# Mutating a minibinder against the deamidase CheD

The target is the probable chemoreceptor glutamine deamidase CheD from the Telluria group, possibly a single domain of it.

Target sequence: MSDAKPIDIFLMPGDYFVGDERYRVRTLLGSCVSITLWHPALRIGAMSHFLLPGHGRRKNDRPADKPGMYGVDAMELMIEGMARHGVPLMQCQGKIFGGGAMFPRSEKVRDIGTQNGDCARSMLQQYGIHVVSESLYGEGHRQLIFTIRNGEVLSRQVPPDSAQERWSNAGRRAKA

Starting minibinder, 63 residues: SIEDLEKALEELEKMIKRVRNKPGDIDPEDKEDIMEMLYSHKKELKEMIKDKKEDPSNFTRVP

Backbone model:
Amino acid sequence: MSDAKPIDIFLMPGDYFVGDERYRVRTLLGSCVSITLWHPALRIGAMSHFLLPGHGRRKNDRPADKPGMYGVDAMELMIEGMARHGVPLMQCQGKIFGGGAMFPRSEKVRDIGTQNGDCARSMLQQYGIHVVSESLYGEGHRQLIFTIRNGEVLSRQVPPDSAQERWSNAGRRAKA
Amino acid sequence: SIEDLEKALEELEKMIKRVRNKPGDIDPEDKEDIMEMLYSHKKELKEMIKDKKEDPSNFTRVP
């Protein structure tokens, strides 16, 4: 098992995943936020990719095809999935990623990332889940790789050199 | 891999069409923000495909 090649999952915006040590989950974040939950002894983990915080759940408010579009819904779905695996949440490690600014001069885009990051912190605190790491805000996209076998999350933040509103002169492209 | 990114881009384009065409599944006041975020995501996926940068040495371990 430890030498087996992991099963790769690419997590799309609005999706969530719960699974065991066989899986490795990848995603790309801009102003969206991912929360990872990981149980060290059971080697079961969860990951979300939500776009907006949400306003609290109504029974029929979840989007039909992307149930984790809103942070409040994504969190509940991860909690339910971990419970189905018999995972005590108080023993999990939480990590939070994303909330970046895609257009550094746009106050609205920066505000969404901040709202999502703040939402994630608030939800994990509300559920009593220990947050062991954060990689939030800043500029550009983040690429993440969550390997559930060992709980490791690798992160790479890419500057927004492709953004059409790059007003910062520091956002220059290196040759090559 | 490049194939994985291209599949993700195709799925993202389908998602964009669904959000545009079926606003009843999403709070109407959120639609424009969601669309902007999805287009930004699409642009970055296209750049990742063009750049072909998947070197693991450029990733930071988050303890």
């Amino acid at each position: 098992m430890s030498d087996a090649k992991p099963i790769d999952i690419f997590l799309m915006p609005g999706d969530y995943f719960v699974g065991d040590e066989r899986y490795r989950v990848r995603t790309l974040l801009g102003s969206c936020v991912s929360i990872t939950l990981w149980h060290p002894a059971l080697r079961i983990g969860a990951m979300s990719h939500f776009l907006l915080p949400g306003h609290g759940r109504r029974k029929n408010d979840r989007p039909a095809d992307k149930p984790g579009m809103y942070g409040v819904d994504a969190m509940e779905l991860m909690i339910e999935g971990m419970a189905r695996h018999g995972v005590p949440l108080m023993q999990c490690q939480g990590k939070i990623f994303g909330g970046g600014a895609m257009f550094p001069r746009s106050e609205k885009v920066r505000d969404i990332g901040t709202q999502n990051g703040d939402c994630a912190r608030s939800m994990l605190q509300q559920y009593g889940i220990h947050v062991v790491s954060e990689s939030l805000y800043g500029e550009g996209h983040r690429q993440l790789i969550f390997t559930i076998r060992n709980g490791e999350v690798l992160s790479r933040q890419v500057p927004p050199d492709s953004a059409q509103e790059r007003w910062s002169n520091a956002g220059r492209r290196a040759k090559a | 891999s490049i194939e994985d990114l291209e599949k993700a881009l195709e799925e993202l384009e389908k998602m964009i069409k669904r959000v545009r065409n079926k606003p009843g599944d999403i709070d109407p006041e959120d639609k424009e923000d969601i669309m902007e975020m999805l287009y930004s995501h699409k642009k970055e996926l296209k750049e990742m495909i063009k750049d072909k940068k998947e070197d693991p040495s450029n990733f930071t371990r988050v303890p």

The binder began as two helices and a tail. Its first helix lay against target F10, M12, P13 and K66, while the second ran past target L28, S31, L51 and H141. The tail followed the target strand spanning E152 to R156.

All structures and binding effects described here came from a prediction model, with none measured at the bench. Each mutant was compared with the parent sequence, the best design up to that point. Residues belong to the binder unless marked as the target's.

## 1. M37A + E44I + R61L

This mutant scored level with the parent sequence and was set aside. In the second helix, alanine gave up most of methionine's packing against target S31, C32, L51 and I112. I44 still touched target H141 but could not hydrogen-bond to it. In the tail, L61 kept arginine's packing without its salt bridge to target E152. The contacts do not explain why these losses cost nothing overall.

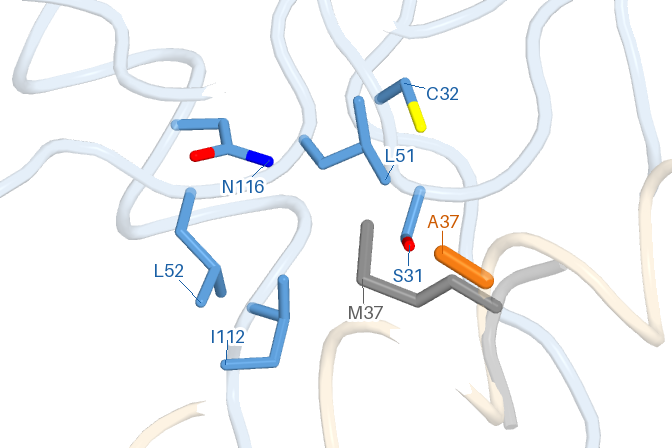
M37A near target S31, C32, L51 and I112, with the old side chain gray, the new one orange and target residues blue. Here and below, any dashes link polar atoms that lie close in one sampled model; only those that persist from model to model count as bonds in the text.

## 2. F59V

F59V was predicted to weaken binding and was dropped. The phenylalanine ring had rested on target Q143, I145 and L154 to R156, whereas valine found no lasting contact. The pose shifted, and T60 lost its backbone hydrogen bond with target S155. Valine was probably too short to anchor the tail.

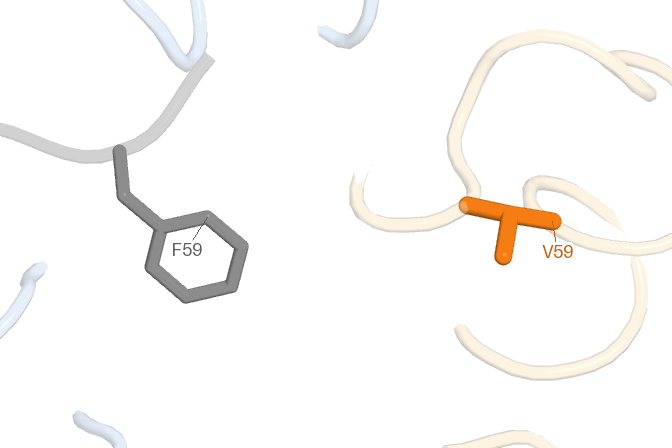
F59V, with the old binder overlaid on the new pose.

## 3. D27E + E47Q

Predicted binding was essentially unchanged, so the parent sequence stayed. Loop residue D27 had only grazed target Y70; the longer glutamate reached target H55 and formed a salt bridge with target K59. Q47 removed a negative charge near target D161. Both changes looked sensible electrostatically, but exposed charges often matter little because water screens them.

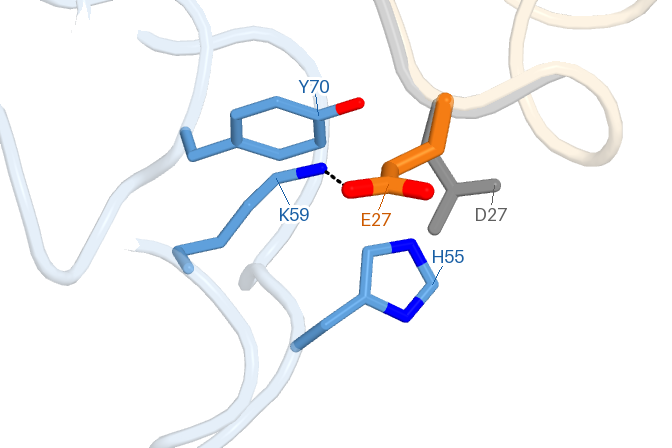
D27E with target H55, K59 and Y70.

## 4. S40E

S40E brought neither a predicted gain nor a loss, and was not retained. Serine in the second helix had scarcely reached target H141. Glutamate hydrogen-bonded to target S31, and K43 settled against target F103. The new bond may only have repaid the cost of taking a carboxylate partly out of water.

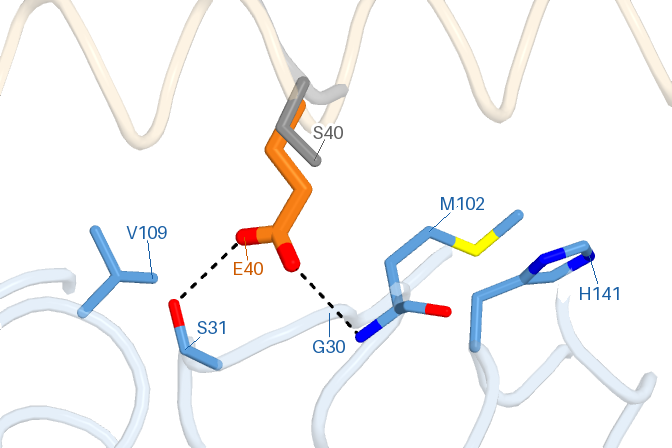
S40E with target G30, S31, M102, V109 and H141.

## 5. H41Q

With H41Q the binder was more likely to bind, by the model, and this mutant became the parent sequence. Histidine in the second helix had packed against target P13 and L28 and hydrogen-bonded to the backbone of the latter. Glutamine preserved that bond and added one to target H49. Its flexible amide, both donor and acceptor, plausibly fitted these polar groups better than a rigid ring.

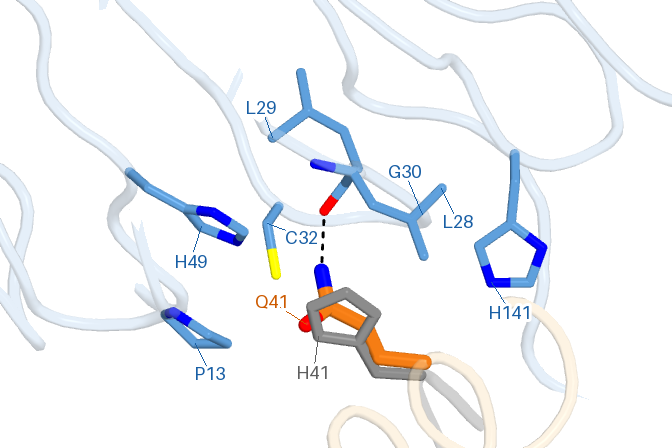
H41Q among target P13, L28, C32 and H49.

## 6. N58H + F59L + R61E

These tail mutations gave a predicted loss and were discarded. None of the new side chains held a steady contact, so the packing of F59 and the salt bridge from R61 to target E152 were gone. V62 and P63 also lost their backbone bonds to target K95. Leucine may have fitted poorly, or target E152 may have repelled E61; the mutant could not separate these causes.

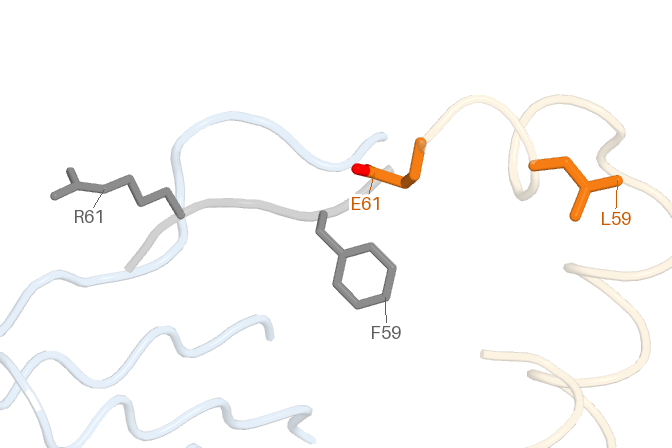
F59L and R61E, with the old binder overlaid on the new pose.

## 7. S1D

The score hardly moved with S1D, and the parent sequence was kept. Serine and aspartate alike merely brushed target R26. An opposite charge on a chain end, which is often mobile, did not produce a salt bridge.

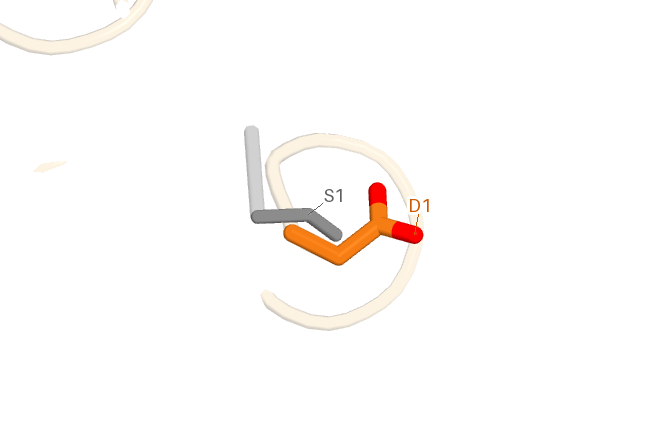
S1D at the binder's N-terminus.

## 8. M15H + F59M

This pair was predicted to strengthen binding, and both mutations entered the parent sequence. In the first helix, H15 kept methionine's packing on target K66 and M69 and hydrogen-bonded to the backbone of target P13. M59 retained all of phenylalanine's partners and added target L144, perhaps because a long, unbranched side chain could mold itself to the strands. D25 also gained a backbone bond with target R57. Neither mutation was tested alone, so the credit could not be divided.

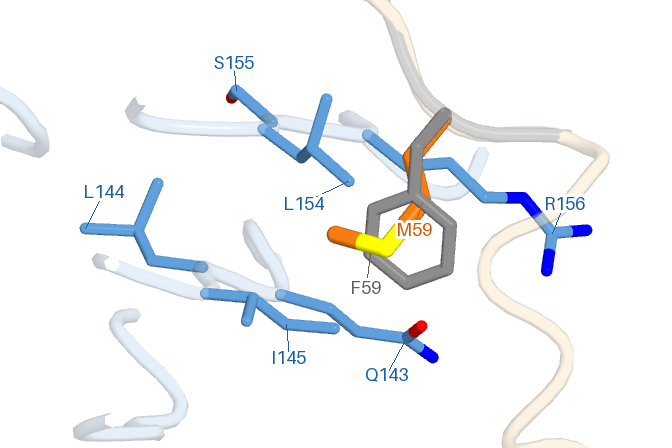
F59M against target Q143 to I145 and L154 to R156.

## 9. L12V + R61L

The mutant scored below the parent sequence and was not carried forward. In the first helix, the shorter V12 still met target M12 but no longer reached target P13, and H15 lost its bond to that proline's backbone. L61 packed on target E152 and L154 just as arginine did in this parent sequence. The contacts therefore pointed toward position 12, without proving it responsible.

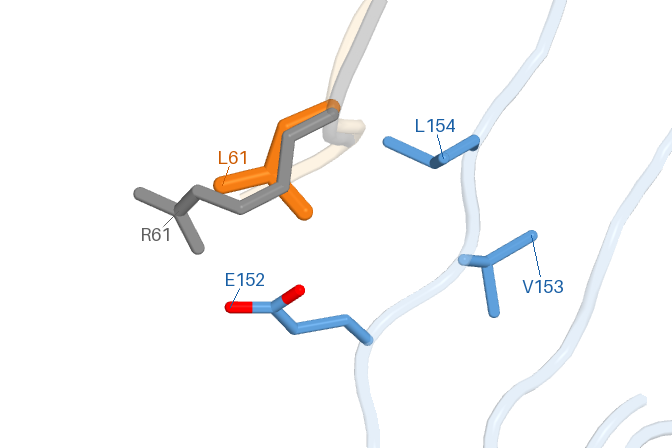
R61L beside target E152, V153 and L154.

## 10. M37A + S40E + E44I

Together these gave a predicted gain and formed the new parent sequence. A37 kept only target L51 of methionine's partners. E40 hydrogen-bonded to the side chain and backbone of target S31 and lay against target M102. I44 traded glutamate's bond to target H141 for nonpolar packing across target L28, M102 and H141. Meanwhile, H15 lost its bond to target P13.

All three mutations had appeared in the neutral mutants 1 and 4. Perhaps the small A37 left room for E40 at target S31, though the parent sequence had also changed since then.

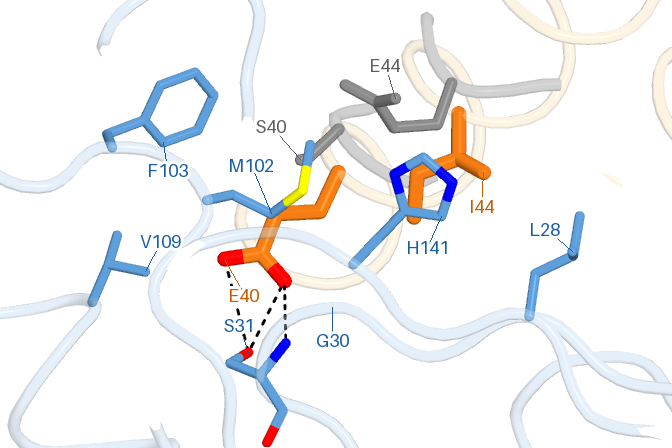
E44I and S40E with target L28, S31, M102 and H141.

## 11. E54D

E54D tied with the parent sequence by the score and was left out. Aspartate in this loop position formed the same salt bridge with target R26 as glutamate, suggesting that the backbone could accommodate either length.

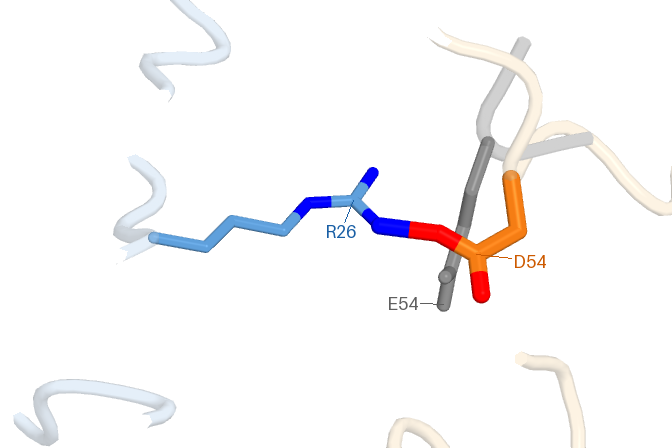
E54D with target R26.

## 12. E32D + L38A + M59R

A large predicted loss ruled this mutant out. D32 lacked glutamate's salt bridge to target K108, and A38 lost leucine's packing on target P13 and L51. R59 made none of methionine's contacts, and T60 let go of target S155. Arginine has length, but its charge probably suited neither target I145 and L154 nor the positive target R156. With the second helix and tail both disturbed, no single mutation could be blamed.

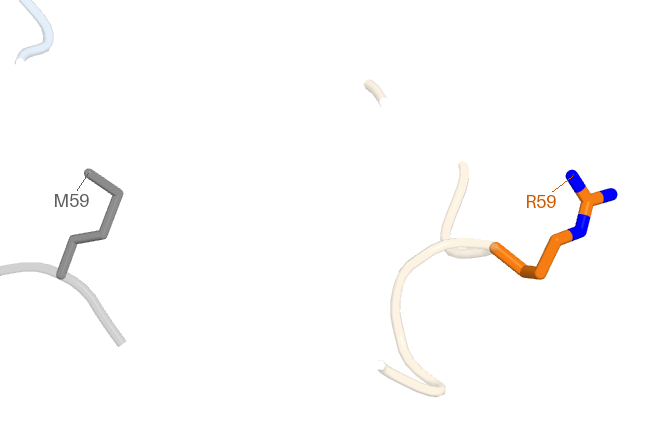
M59R, with the old binder overlaid on the new pose.

## 13. H15S + E40N + T60I

This combination was inferior by the score, and the parent sequence stood. S15 barely reached target K66 and lost histidine's contact with target M69. The shorter, neutral N40 stayed against target M102 but made no hydrogen bond to target S31. I60 preserved the backbone pairing with target S155, making positions 15 and 40 the likelier sources of the loss.

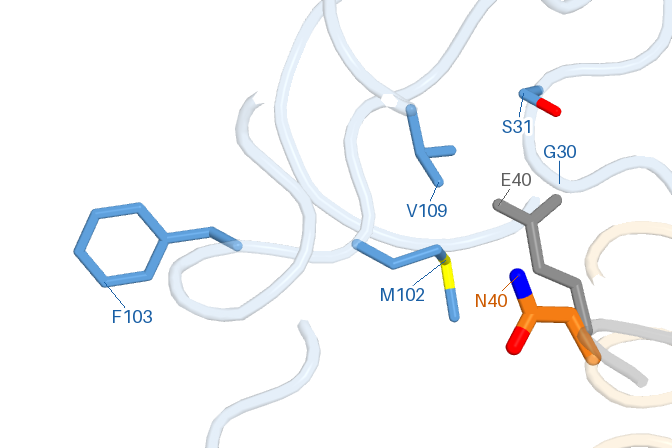
E40N near target G30, S31, M102 and F103.

## 14. E36Q + L38I + P63R

The model found no clear difference in binding, and the mutations were not kept. Q36 rested on target V109 as glutamate had. I38 held target L51 while losing target P13, which L12 now touched. The terminal R63 gave up proline's backbone bond to target S133 and only skimmed target K95, V132 and E152. The conservative helix swaps seemed to preserve enough packing.

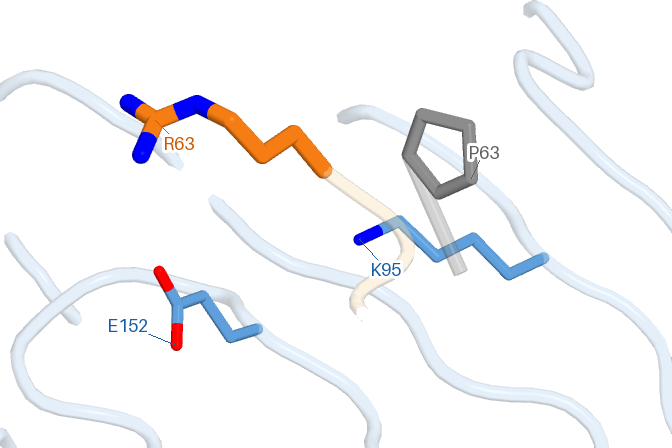
P63R near target K95 and E152.

## 15. R61L

On its own, R61L scored about the same as the parent sequence, which remained in place. Leucine lost the salt bridge to target E152 but packed against that residue and target L154, possibly an even exchange. This made L12V the more likely cause of the loss in mutant 9, although that mutant had a different parent sequence.

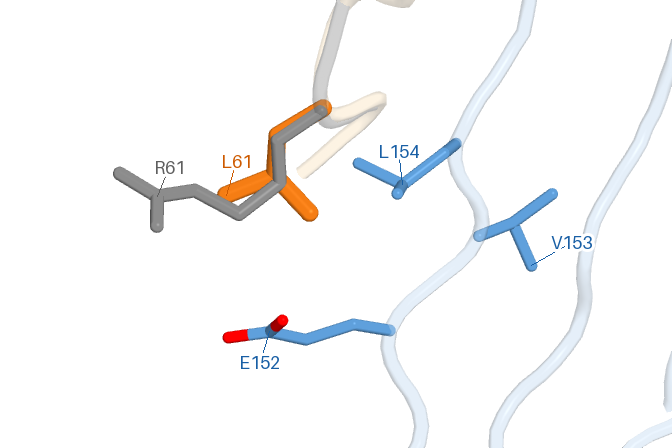
R61L alongside target E152, V153 and L154.

## 16. E11W + D30N

The double mutant was less likely to bind, by the model, and was rejected. W11 replaced a salt bridge to target K66 with packing on that lysine and target M12. H15 lost contact with target K66 and M69, perhaps displaced by the bulky ring. In the second helix, N30 kept aspartate's hydrogen bond to target Y70 but no longer packed against it or target H55. Either mutation could have contributed.

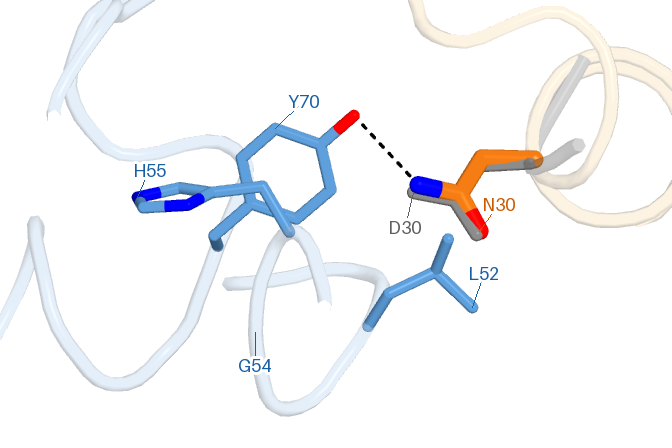
D30N with target L52, H55 and Y70.

## 17. D25T + I34M + E47Q

Predicted binding held steady, leaving the parent sequence unchanged. M34 extended isoleucine's contacts with target L52 and M69 to target L51 and Y70. T25 loosened the loop's contact with target P63, while Q47 again removed the charge near target D161. The tail lost its salt bridge to target E152 and its bond to target K95, so gains and losses may have cancelled.

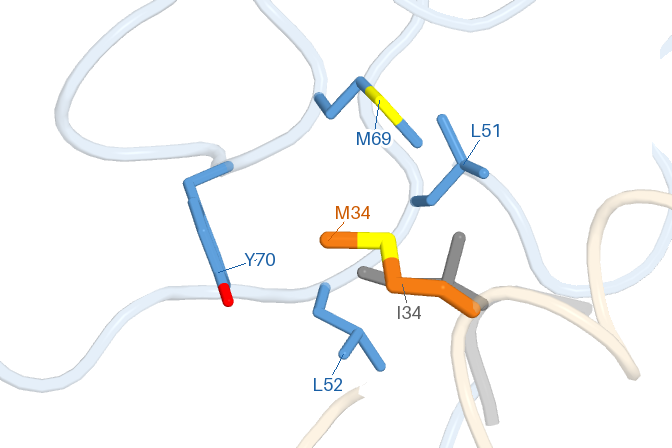
I34M among target L51, L52, M69 and Y70.

## 18. E40F

E40F produced a predicted loss and was not adopted. The ring packed on target G30, M102 and H141 but could not replace glutamate's hydrogen bonds to target S31. I44 also lost target L28 and M102, and K43 lost target F103. The bulky group apparently gained its contacts at its neighbors' expense.

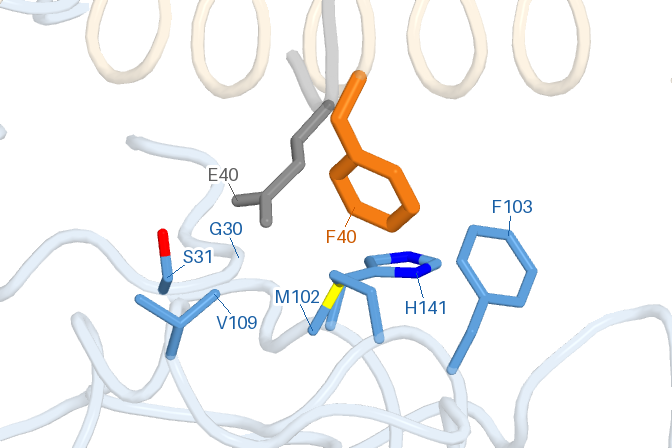
E40F with target G30, S31, M102, F103 and H141.

## 19. E11Q

E11Q made no appreciable difference to the score and was not taken up. Glutamine, only grazing target M12, removed both the salt bridge to target K66 and the like-charge proximity to target D15. These effects may have offset each other. Losing that bridge alone was thus unlikely to explain mutant 16.

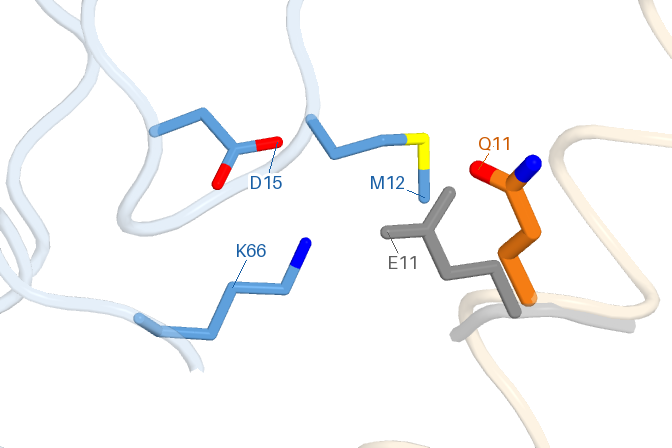
E11Q near target M12, D15 and K66.

## The resulting design

The best design was mutant 10, carrying M15H + M37A + S40E + Q41 from H41Q, together with E44I + F59M. It scored far above the starting sequence, and the model was confident in its interface.

Final sequence: SIEDLEKALEELEKHIKRVRNKPGDIDPEDKEDIMEALYEQKKILKEMIKDKKEDPSNMTRVP

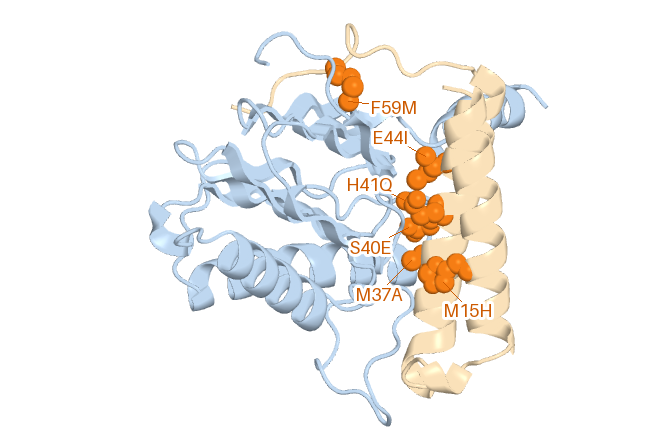
The final complex, with the target pale blue, the binder pale orange and side chains that differ from the start as orange spheres.

## What the predictions favor against CheD

Along the second helix, the predictions favored polar groups set among nonpolar ones. Glutamine at 41 bonded to the backbone of target L28 and was the only gain traced to a single mutation. Glutamate at 40, bonding to target S31, helped as part of a set with a small A37 and a nonpolar I44. Around these, I34 and L38 covered target P13, L51, L52 and M69, while L45 and M48 covered target L28.

In the tail, the model preferred methionine or phenylalanine at 59, against target Q143, I145 and L154, with T60 and V62 pairing their backbones with the target strand. In the first helix, it favored side chains long enough to reach target M12, K66 and M69, such as L12 and H15.

The predictions argued against valine at 59 and phenylalanine at 40. Leucine or arginine at 59, and shortening to V12, S15, A38 or N40, were also suspect, though seen only in combinations. Charge changes at 1, 11, 47 and 61, short of a reversal, could be made with little effect on predicted binding.